User: The target is N(4)-acetylcytidine amidohydrolase: MQPNDITFFQRFQDDILAGRKTITIRDESESHFKTGDVLRVGRFEDDGYFCTIEVTATSTVTLDTLTEKHAEQENMTLTELKKVIADIYPGQTQFYVIEFKCL

The starting nanobody, numbered sequentially along its chain, is: EVQLVESGGGVVQPGGSLRLSCAASGFSISTYLQYWYRQAAGIERELIASIDTDGITSYVDSVKGRFTISRDNSENTMYLQMNSLRAEDTGLYYCTAVDEYLAAITASEEKMYWGQGTLVTVSS

This is the structural model for those sequences.
């Protein structure tokens, strides 16, 4: 059985399957994905496969270059998004946006 | 500062019941996803129950119908009611929490809070 390439918390599985969640924002350890990559997706909690995604775009951002569109794609306000990113990745200045679609 | 403290574990006969508590301090559980995991000796830790910020719950098949996860936001405490206990339920039970907004962005064990665990022993 092939391992999962990326995980999300179970809370967001239905949003991903429905196309309501189409981005994730990761640090350098997950900066290697490229447009066109086809990834197996699992739940973080149990590593259970639930879908396959295609990476549709990648980009690099800072807290100052995050946009209202990024916030909308993550279903939060830009103020909330900036706060959350700073909490997730303390001391980091560069973040990697991975855009995707469920296949 | 941020702590999750489990309590309520102990020794119980098969068929018995226990209620575990997970008291949180340093944050409000109302905006956190929370889970119970258990670990039996020599086995990897397994997810057994979850509760989200809307109160929606999920259980693994082995505990479904016997275990109930719940929260009291005013007490900042999560619970696990365990009924009809079996020998295979023996293990160390951990509560966990992760901020829902953080969980929307990435998935990492490093971003979850973990308690120290409470031991449940089911023996005849």
């Amino acid at each position: 059985m092939q391992p999962n390439d990326i995980t999300f918390f179970q809370r967001f599985q239905d949003d991903i399957l429905a196309g309501r969640k189409t981005i994730t924002i990761r640090d350098e350890s997950e900066s290697h994905f490229k447009t066109g990559d086809v990834l197996r997706v699992g739940r973080f909690e149990d590593d259970g496969y639930f879908c396959t995604i295609e990476v549709t775009a990648t980009s690099t951002v800072t807290l100052d270059t995050l946009t209202e569109k990024h916030a909308e794609q993550e279903n939060m306000t830009l103020t909330e998004l900036k706060k959350v990113i700073a909490d997730i990745y303390p001391g980091q200045t560069q973040f990697y946006v991975i855009e995707f679609k469920c296949l | 500062e941020v702590q999750l403290v489990e309590s309520g574990g102990g020794v119980v006969q098969p068929g018995g019941s226990l209620r575990l508590s997970c008291a949180a301090s340093g944050f409000s559980i109302s905006t956190y996803l929370q889970y119970w995991y258990r670990q039996a000796a020599g086995i990897e830790r397994e997810l057994i129950a979850s509760i989200d910020t809307d109160g929606i719950t999920s259980y693994v098949d082995s505990v479904k119908g016997r275990f109930t996860i719940s929260r009291d936001n005013s007490e900042n405490t999560m619970y696990l009611q365990m009924n009809s206990l079996r020998a295979e339920d023996t293990g160390l039970y951990y509560c966990t929490a992760v901020d829902e907004y953080l969980a929307a962005i990435t998935a990492s064990e490093e971003k979850m809070y973990w308690g120290q665990g409470t031991l449940v022993t089911v023996s005849s």

Reply: All structures and binding effects discussed here are computed predictions, not measurements.

User: What happens with tyrosine in place of Asp52 and phenylalanine in place of Ala103 in the binder?

Reply: Asp52, in CDR2, only grazes target Arg11, while Ala103, in CDR3, rests against target Phe9 and Phe12. Predicted affinity falls sharply, and the starting design remains the incumbent, the best so far. No reliable pose emerges. A ring at 103 may crowd the target's phenylalanines, but neither mutation is tested alone.

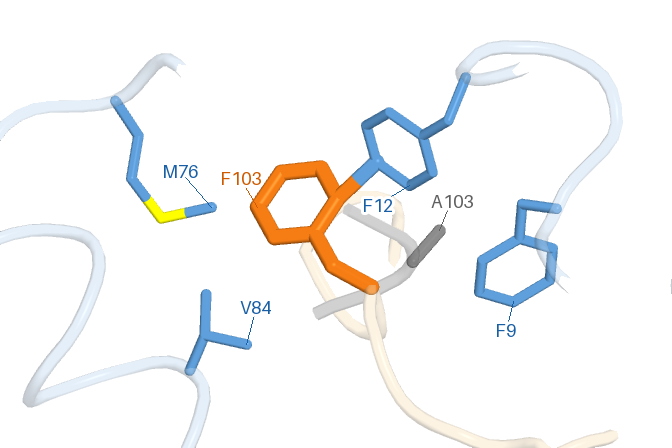
Phenylalanine in place of Ala103, with the old side chain gray, the new one orange and target residues, including Phe9 and Phe12, blue. In every panel, a dashed line is a polar contact in that particular model; the discussion ignores those that don't recur across predictions.

User: And asparagine in place of Tyr35, with valine in place of Glu100?

Reply: Tyr35, in CDR1, hydrogen-bonds to target Glu45, and Glu100, in CDR3, forms a salt bridge with target Arg11. The pair underperforms badly in silico and is dropped. Asn35 makes no lasting contact, whereas Val100 still touches Arg11 and binder Asp52 takes over the salt bridge. Losing the tyrosine may therefore be the costlier change, though this step cannot separate them.

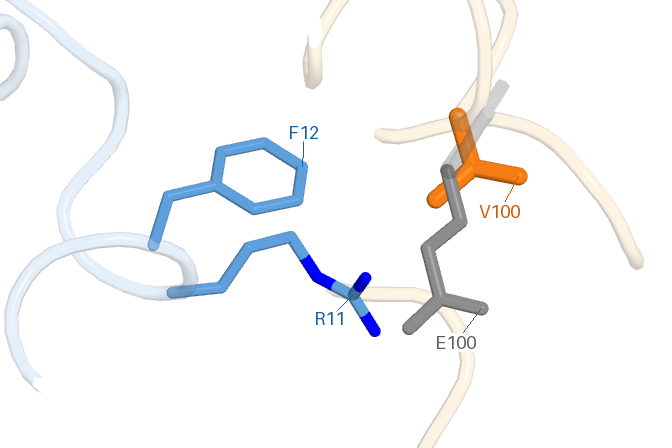
Valine in place of Glu100, beside target Arg11 and Phe12.

User: What about leucine in place of Ile105?

Reply: This CDR3 isoleucine lies among target Ile25, Glu74, Met76 and Ile88, with a backbone hydrogen bond to Thr24. Predicted affinity is lower, so isoleucine stays. Leucine keeps that bond but trades Met76 for target Leu81 and Ile85, and binder Thr106 loses its hydrogen bond to target Tyr89. The different branching probably shifts how the loop sits.

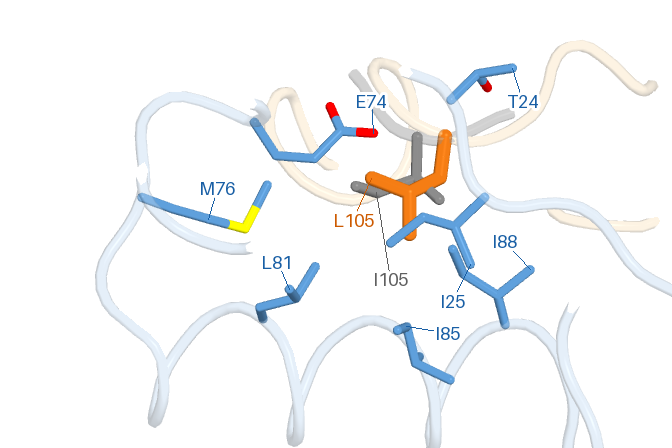
Leucine in place of Ile105, among target Ile25, Met76, Leu81 and Ile88.

User: How does valine in place of Ala104 fare?

Reply: Ala104 touches target Phe12, and its backbone hydrogen-bonds to target Lys21. The predicted loss is large, and the incumbent stands. Valine contacts Phe12 and target Met76, but the Lys21 bond disappears. Branching right beside the backbone may push this part of CDR3 out of position.

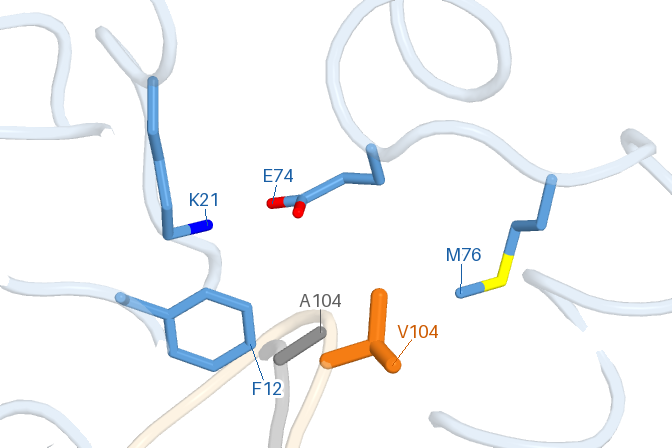
Valine in place of Ala104, near target Phe12, Lys21 and Met76.

User: And tryptophan in place of Ala104, together with arginine in place of Ile105?

Reply: Ala104 meets target Phe12 and Lys21, and Ile105 occupies a largely hydrophobic pocket. Predicted affinity falls steeply, so neither is kept. The variant has no dependable pose from which to read contacts. Burying arginine's charge could be costly, as could tryptophan's bulk.

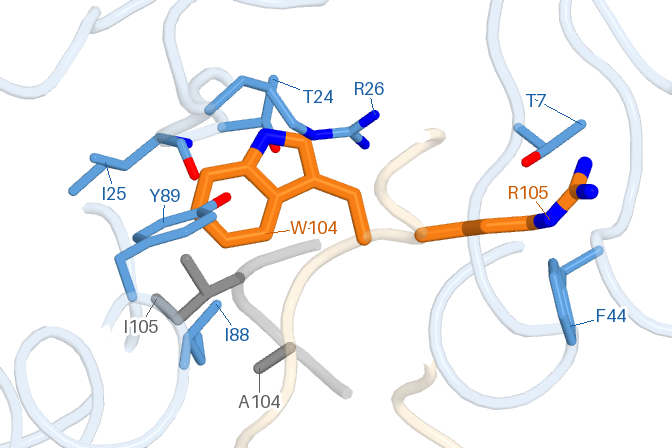
Tryptophan in place of Ala104 and arginine in place of Ile105, laid onto the incumbent's pose near target Ile25, Arg26 and Ile88.

User: What does tyrosine in place of Ala104 do?

Reply: Alanine offers target Phe12 just a methyl group, alongside its backbone bond to Lys21. Tyrosine outperforms it in silico and joins the incumbent. It preserves both contacts and also lies against target Lys21, Glu74 and Asn75. Unlike valine, tyrosine is unbranched at its first side-chain carbon, which may let the backbone stay put while the ring finds room.

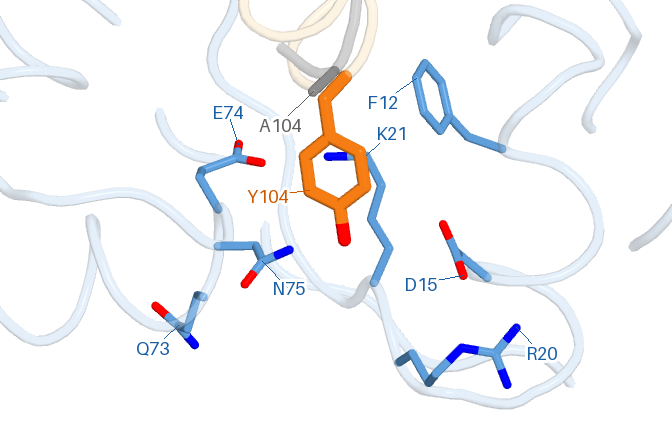
Tyrosine in place of Ala104, with target Phe12, Lys21, Glu74 and Asn75.

User: What about arginine in place of Leu102?

Reply: In the incumbent, Leu102 leans on a target helix at Val84, Asp87 and Ile88. Predicted affinity rises, and arginine is carried forward. It keeps the Ile88 contact and forms a salt bridge with Asp87. A larger side chain plausibly suits this partly greasy, partly acidic surface, although the charge need not be the cause.

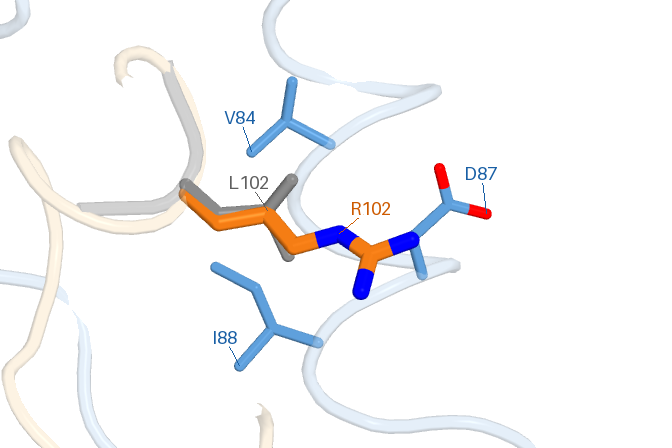
Arginine in place of Leu102, against target Val84, Asp87 and Ile88.

User: And proline in place of Ala107?

Reply: Ala107, also in CDR3, nestles among target Phe8, Phe9 and Phe44. The modelled interface deteriorates severely, so alanine stays. Proline retains these neighbours and adds target Thr7, while binder Leu47 loses touch with Phe44. Its ring may crowd the site or constrain the loop unfavorably.

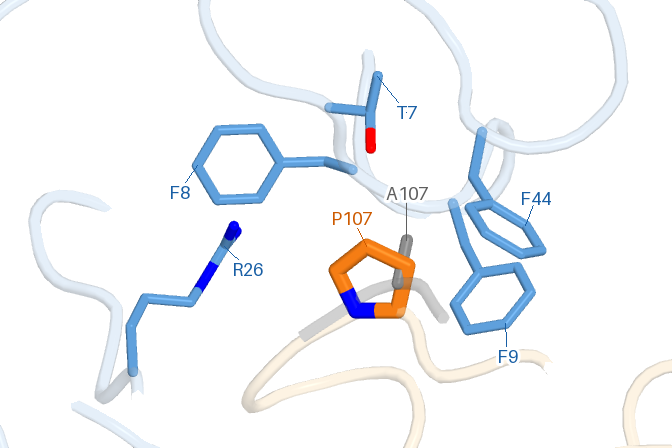
Proline in place of Ala107, among target Thr7, Phe8, Phe9 and Phe44.

User: What follows from glutamine in place of Glu100 and tryptophan in place of Glu109?

Reply: Glu100 pairs with target Arg11, and Glu109 rests on target Phe44. This step brings a large predicted loss and is discarded. Gln100 merely brushes target Phe12, and Trp109 remains on Phe44. Binder Thr53 and Leu47 also lose their contacts with Arg11 and Phe44, respectively. Either the loosened hold on Arg11 or tryptophan's bulk could be responsible.

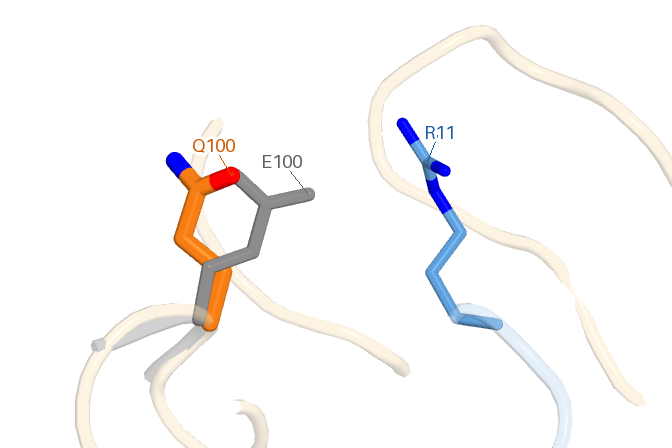
Glutamine in place of Glu100, beside target Arg11.

User: How about leucine in place of Tyr101?

Reply: Tyr101 covers target Met76 and Val84. Predicted affinity is essentially unchanged, and the incumbent keeps tyrosine. Leucine reaches the same two residues plus target Glu80, which suggests that hydrophobic cover matters here more than the ring or its hydroxyl.

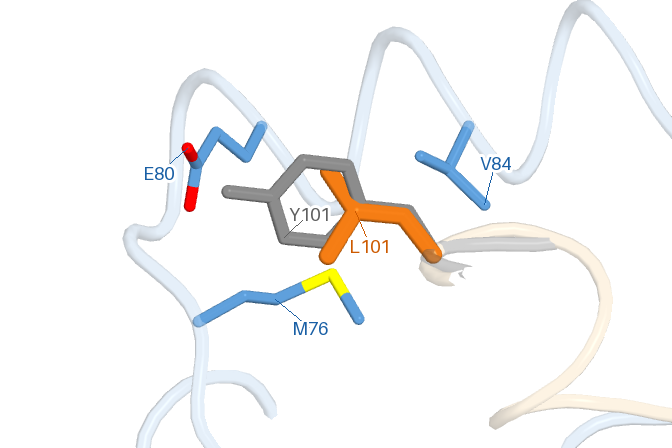
Leucine in place of Tyr101, near target Met76, Glu80 and Val84.

User: And alanine in place of Tyr104, with leucine in place of Lys111?

Reply: Tyr104 contacts target Phe12, Asp15, Lys21, Glu74 and Asn75. Lys111, late in CDR3, touches target Ile88 and Tyr89 and hydrogen-bonds to the Ile88 backbone. Predicted affinity is higher, and both mutations enter the incumbent.

Ala104 retains Phe12 and the Lys21 backbone bond, and Leu111 sits against Ile88. Elsewhere, binder Ser50 and Ser58 gain hydrogen bonds to target Gln10, and binder Tyr37 to the backbone of target Glu45. Since tyrosine earlier outperforms alanine in silico, leucine's hydrophobic match with Ile88 is a plausible explanation, but no variant isolates it.

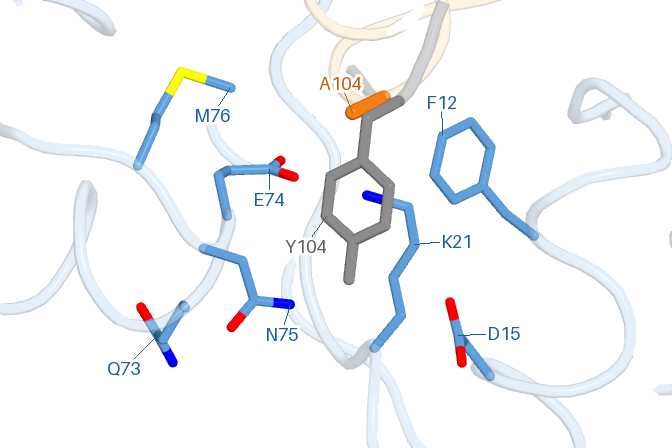
Alanine in place of Tyr104, with target Phe12, Lys21, Glu74 and Asn75.

User: What does leucine in place of Tyr101 do in this background?

Reply: Tyr101 now lies against target Met76 and Glu80. The variant again ties in silico, so tyrosine remains. Leucine touches Met76 and target Val84, apparently an equivalent way to cover this patch.

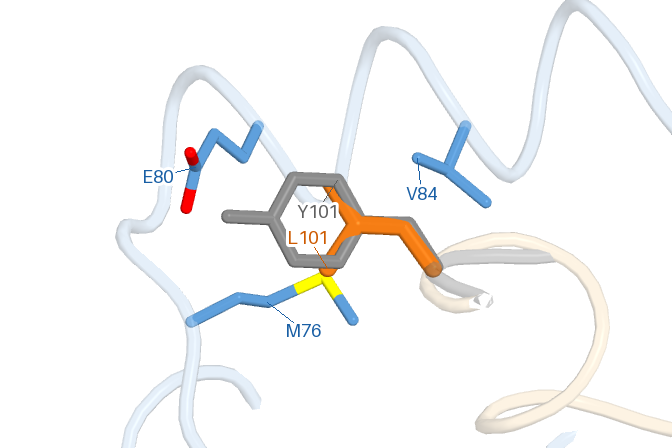
Leucine in place of Tyr101, beside target Met76, Glu80 and Val84.

User: What about arginine in place of Ser58, plus proline in place of Ala107?

Reply: Ser58, in CDR2, hydrogen-bonds to target Gln10, and Ala107 faces target Phe8, Phe9 and Phe44. The pair underperforms in silico and is set aside. Arg58 touches Gln10 without the bond, Pro107 adds target Thr7 and Arg26, and binder Thr106 loses its bond to target Tyr89. Proline is suspect from its earlier result, but arginine's share is unknown.

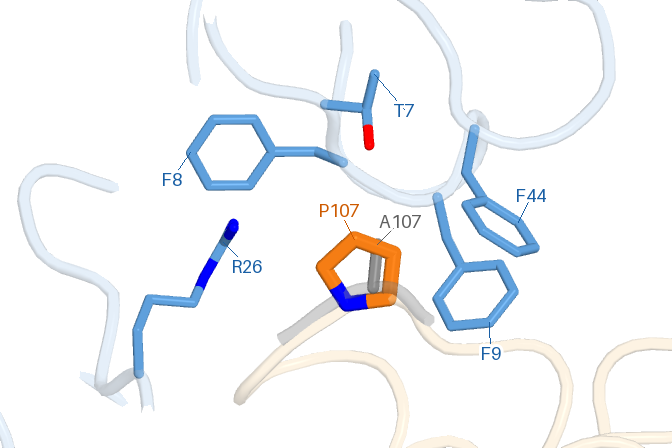
Proline in place of Ala107, near target Phe8, Phe9, Arg26 and Phe44.

User: And histidine in place of Ala107?

Reply: Alanine's methyl sits within that same aromatic cluster. Predicted affinity is far lower, leaving the incumbent as it is. Histidine hydrogen-bonds to target Thr7 and Arg26 but loses Phe8. The new bonds probably cannot repay the cost of fitting a larger, polar ring into a snug hydrophobic space.

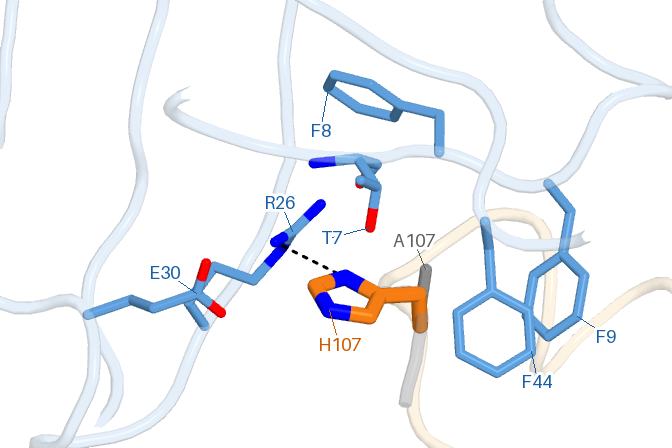
Histidine in place of Ala107, among target Thr7, Phe9, Arg26 and Phe44.

User: How does phenylalanine in place of Glu100 fare?

Reply: Glu100 makes the salt bridge to target Arg11. Predicted affinity holds roughly level, and glutamate is retained. Phenylalanine lies against Arg11 and target Phe12, while binder Asp52 picks up the salt bridge. Together these may compensate, so a charge at 100 appears dispensable.

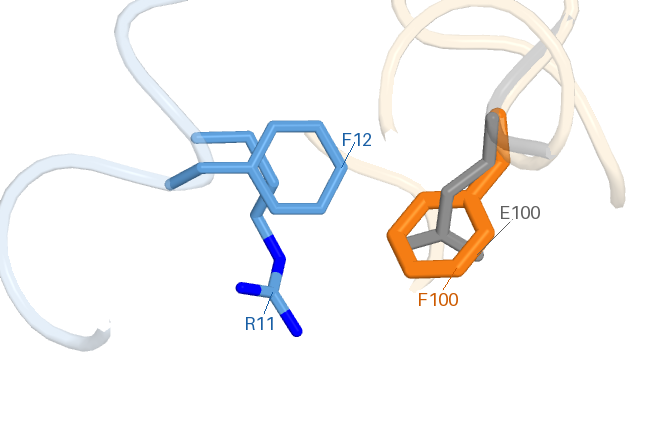
Phenylalanine in place of Glu100, beside target Arg11 and Phe12.

User: What about phenylalanine in place of Arg102?

Reply: Arg102 stretches over target Val84 and Ile88 and pairs with Asp87. There is no clear predicted gain or loss, so arginine stays. Phenylalanine covers all three without a salt bridge, suggesting that broad contact with this helix serves about as well as charge pairing.

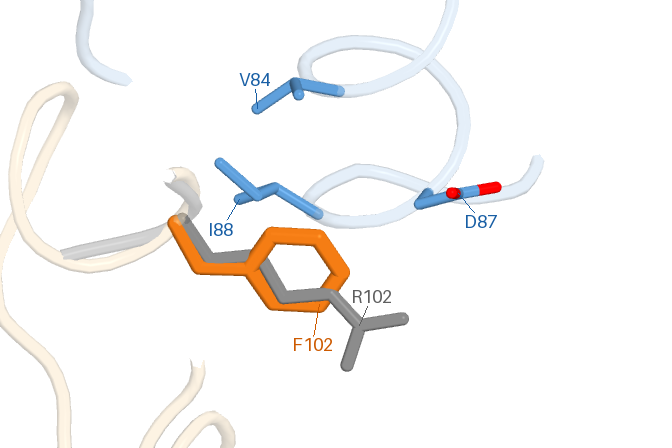
Phenylalanine in place of Arg102, against target Val84, Asp87 and Ile88.

User: And tyrosine in place of Thr106, with glutamate in place of Ala107?

Reply: Thr106 hydrogen-bonds to target Arg26 and Tyr89, while Ala107 contacts the three target phenylalanines. The modelled interface deteriorates greatly, and neither mutation is kept. Tyr106 touches target Ile88 and Tyr89 but makes neither bond. Glu107 forms a salt bridge with Arg26 yet stays among the aromatic rings. The lost bonds and a partly buried charge may both contribute.

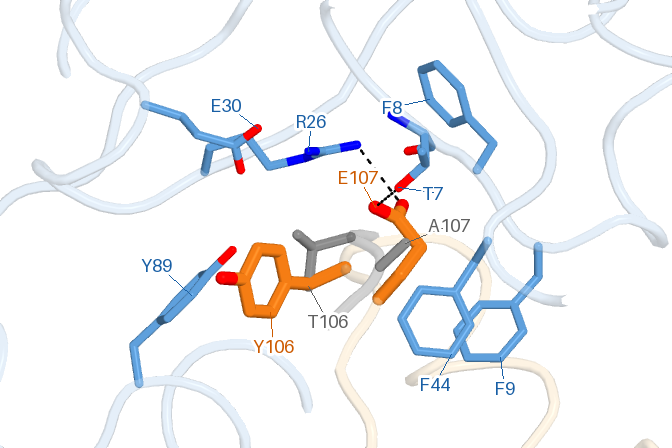
Tyrosine in place of Thr106 and glutamate in place of Ala107, near target Phe9, Arg26, Phe44 and Tyr89.

User: Which design ranks highest overall?

Reply: The incumbent, with arginine in place of Leu102 and leucine in place of Lys111, and position 104 back at alanine. Its predicted affinity is far higher than the start's, and its interface is modelled with confidence.

Its sequence is: EVQLVESGGGVVQPGGSLRLSCAASGFSISTYLQYWYRQAAGIERELIASIDTDGITSYVDSVKGRFTISRDNSENTMYLQMNSLRAEDTGLYYCTAVDEYRAAITASEELMYWGQGTLVTVSS

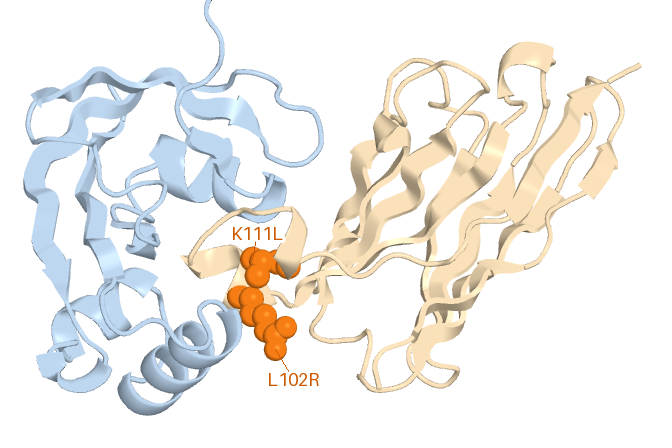
The whole final complex, target pale blue and binder pale orange, with the side chains that differ from the start, Arg102 and Leu111, as orange spheres.

User: What does this target want from a binder?

Reply: The predictions favor an interface carried by a closely fitting CDR3. They prefer alanine at 107 among target Phe8, Phe9 and Phe44, and isoleucine over leucine at 105. Position 104 accepts alanine or tyrosine, both preserving the backbone bond to target Lys21. Binder Ala103, Thr106 and Tyr35 look worth keeping, for small size at the first and hydrogen bonds at the others, though each is changed only in a pair.

Along the target helix bearing Ile88, the predictions favor a large residue at 102, arginine or phenylalanine, and tentatively leucine at 111. Position 101 takes tyrosine or leucine, and 100 takes glutamate or phenylalanine against target Arg11.

They disfavor valine at 104, proline or histidine at 107 and, less certainly, bulk at 103 or charge at 105 and 107. Extra polar contacts do not ensure a predicted gain where the side chain fits poorly.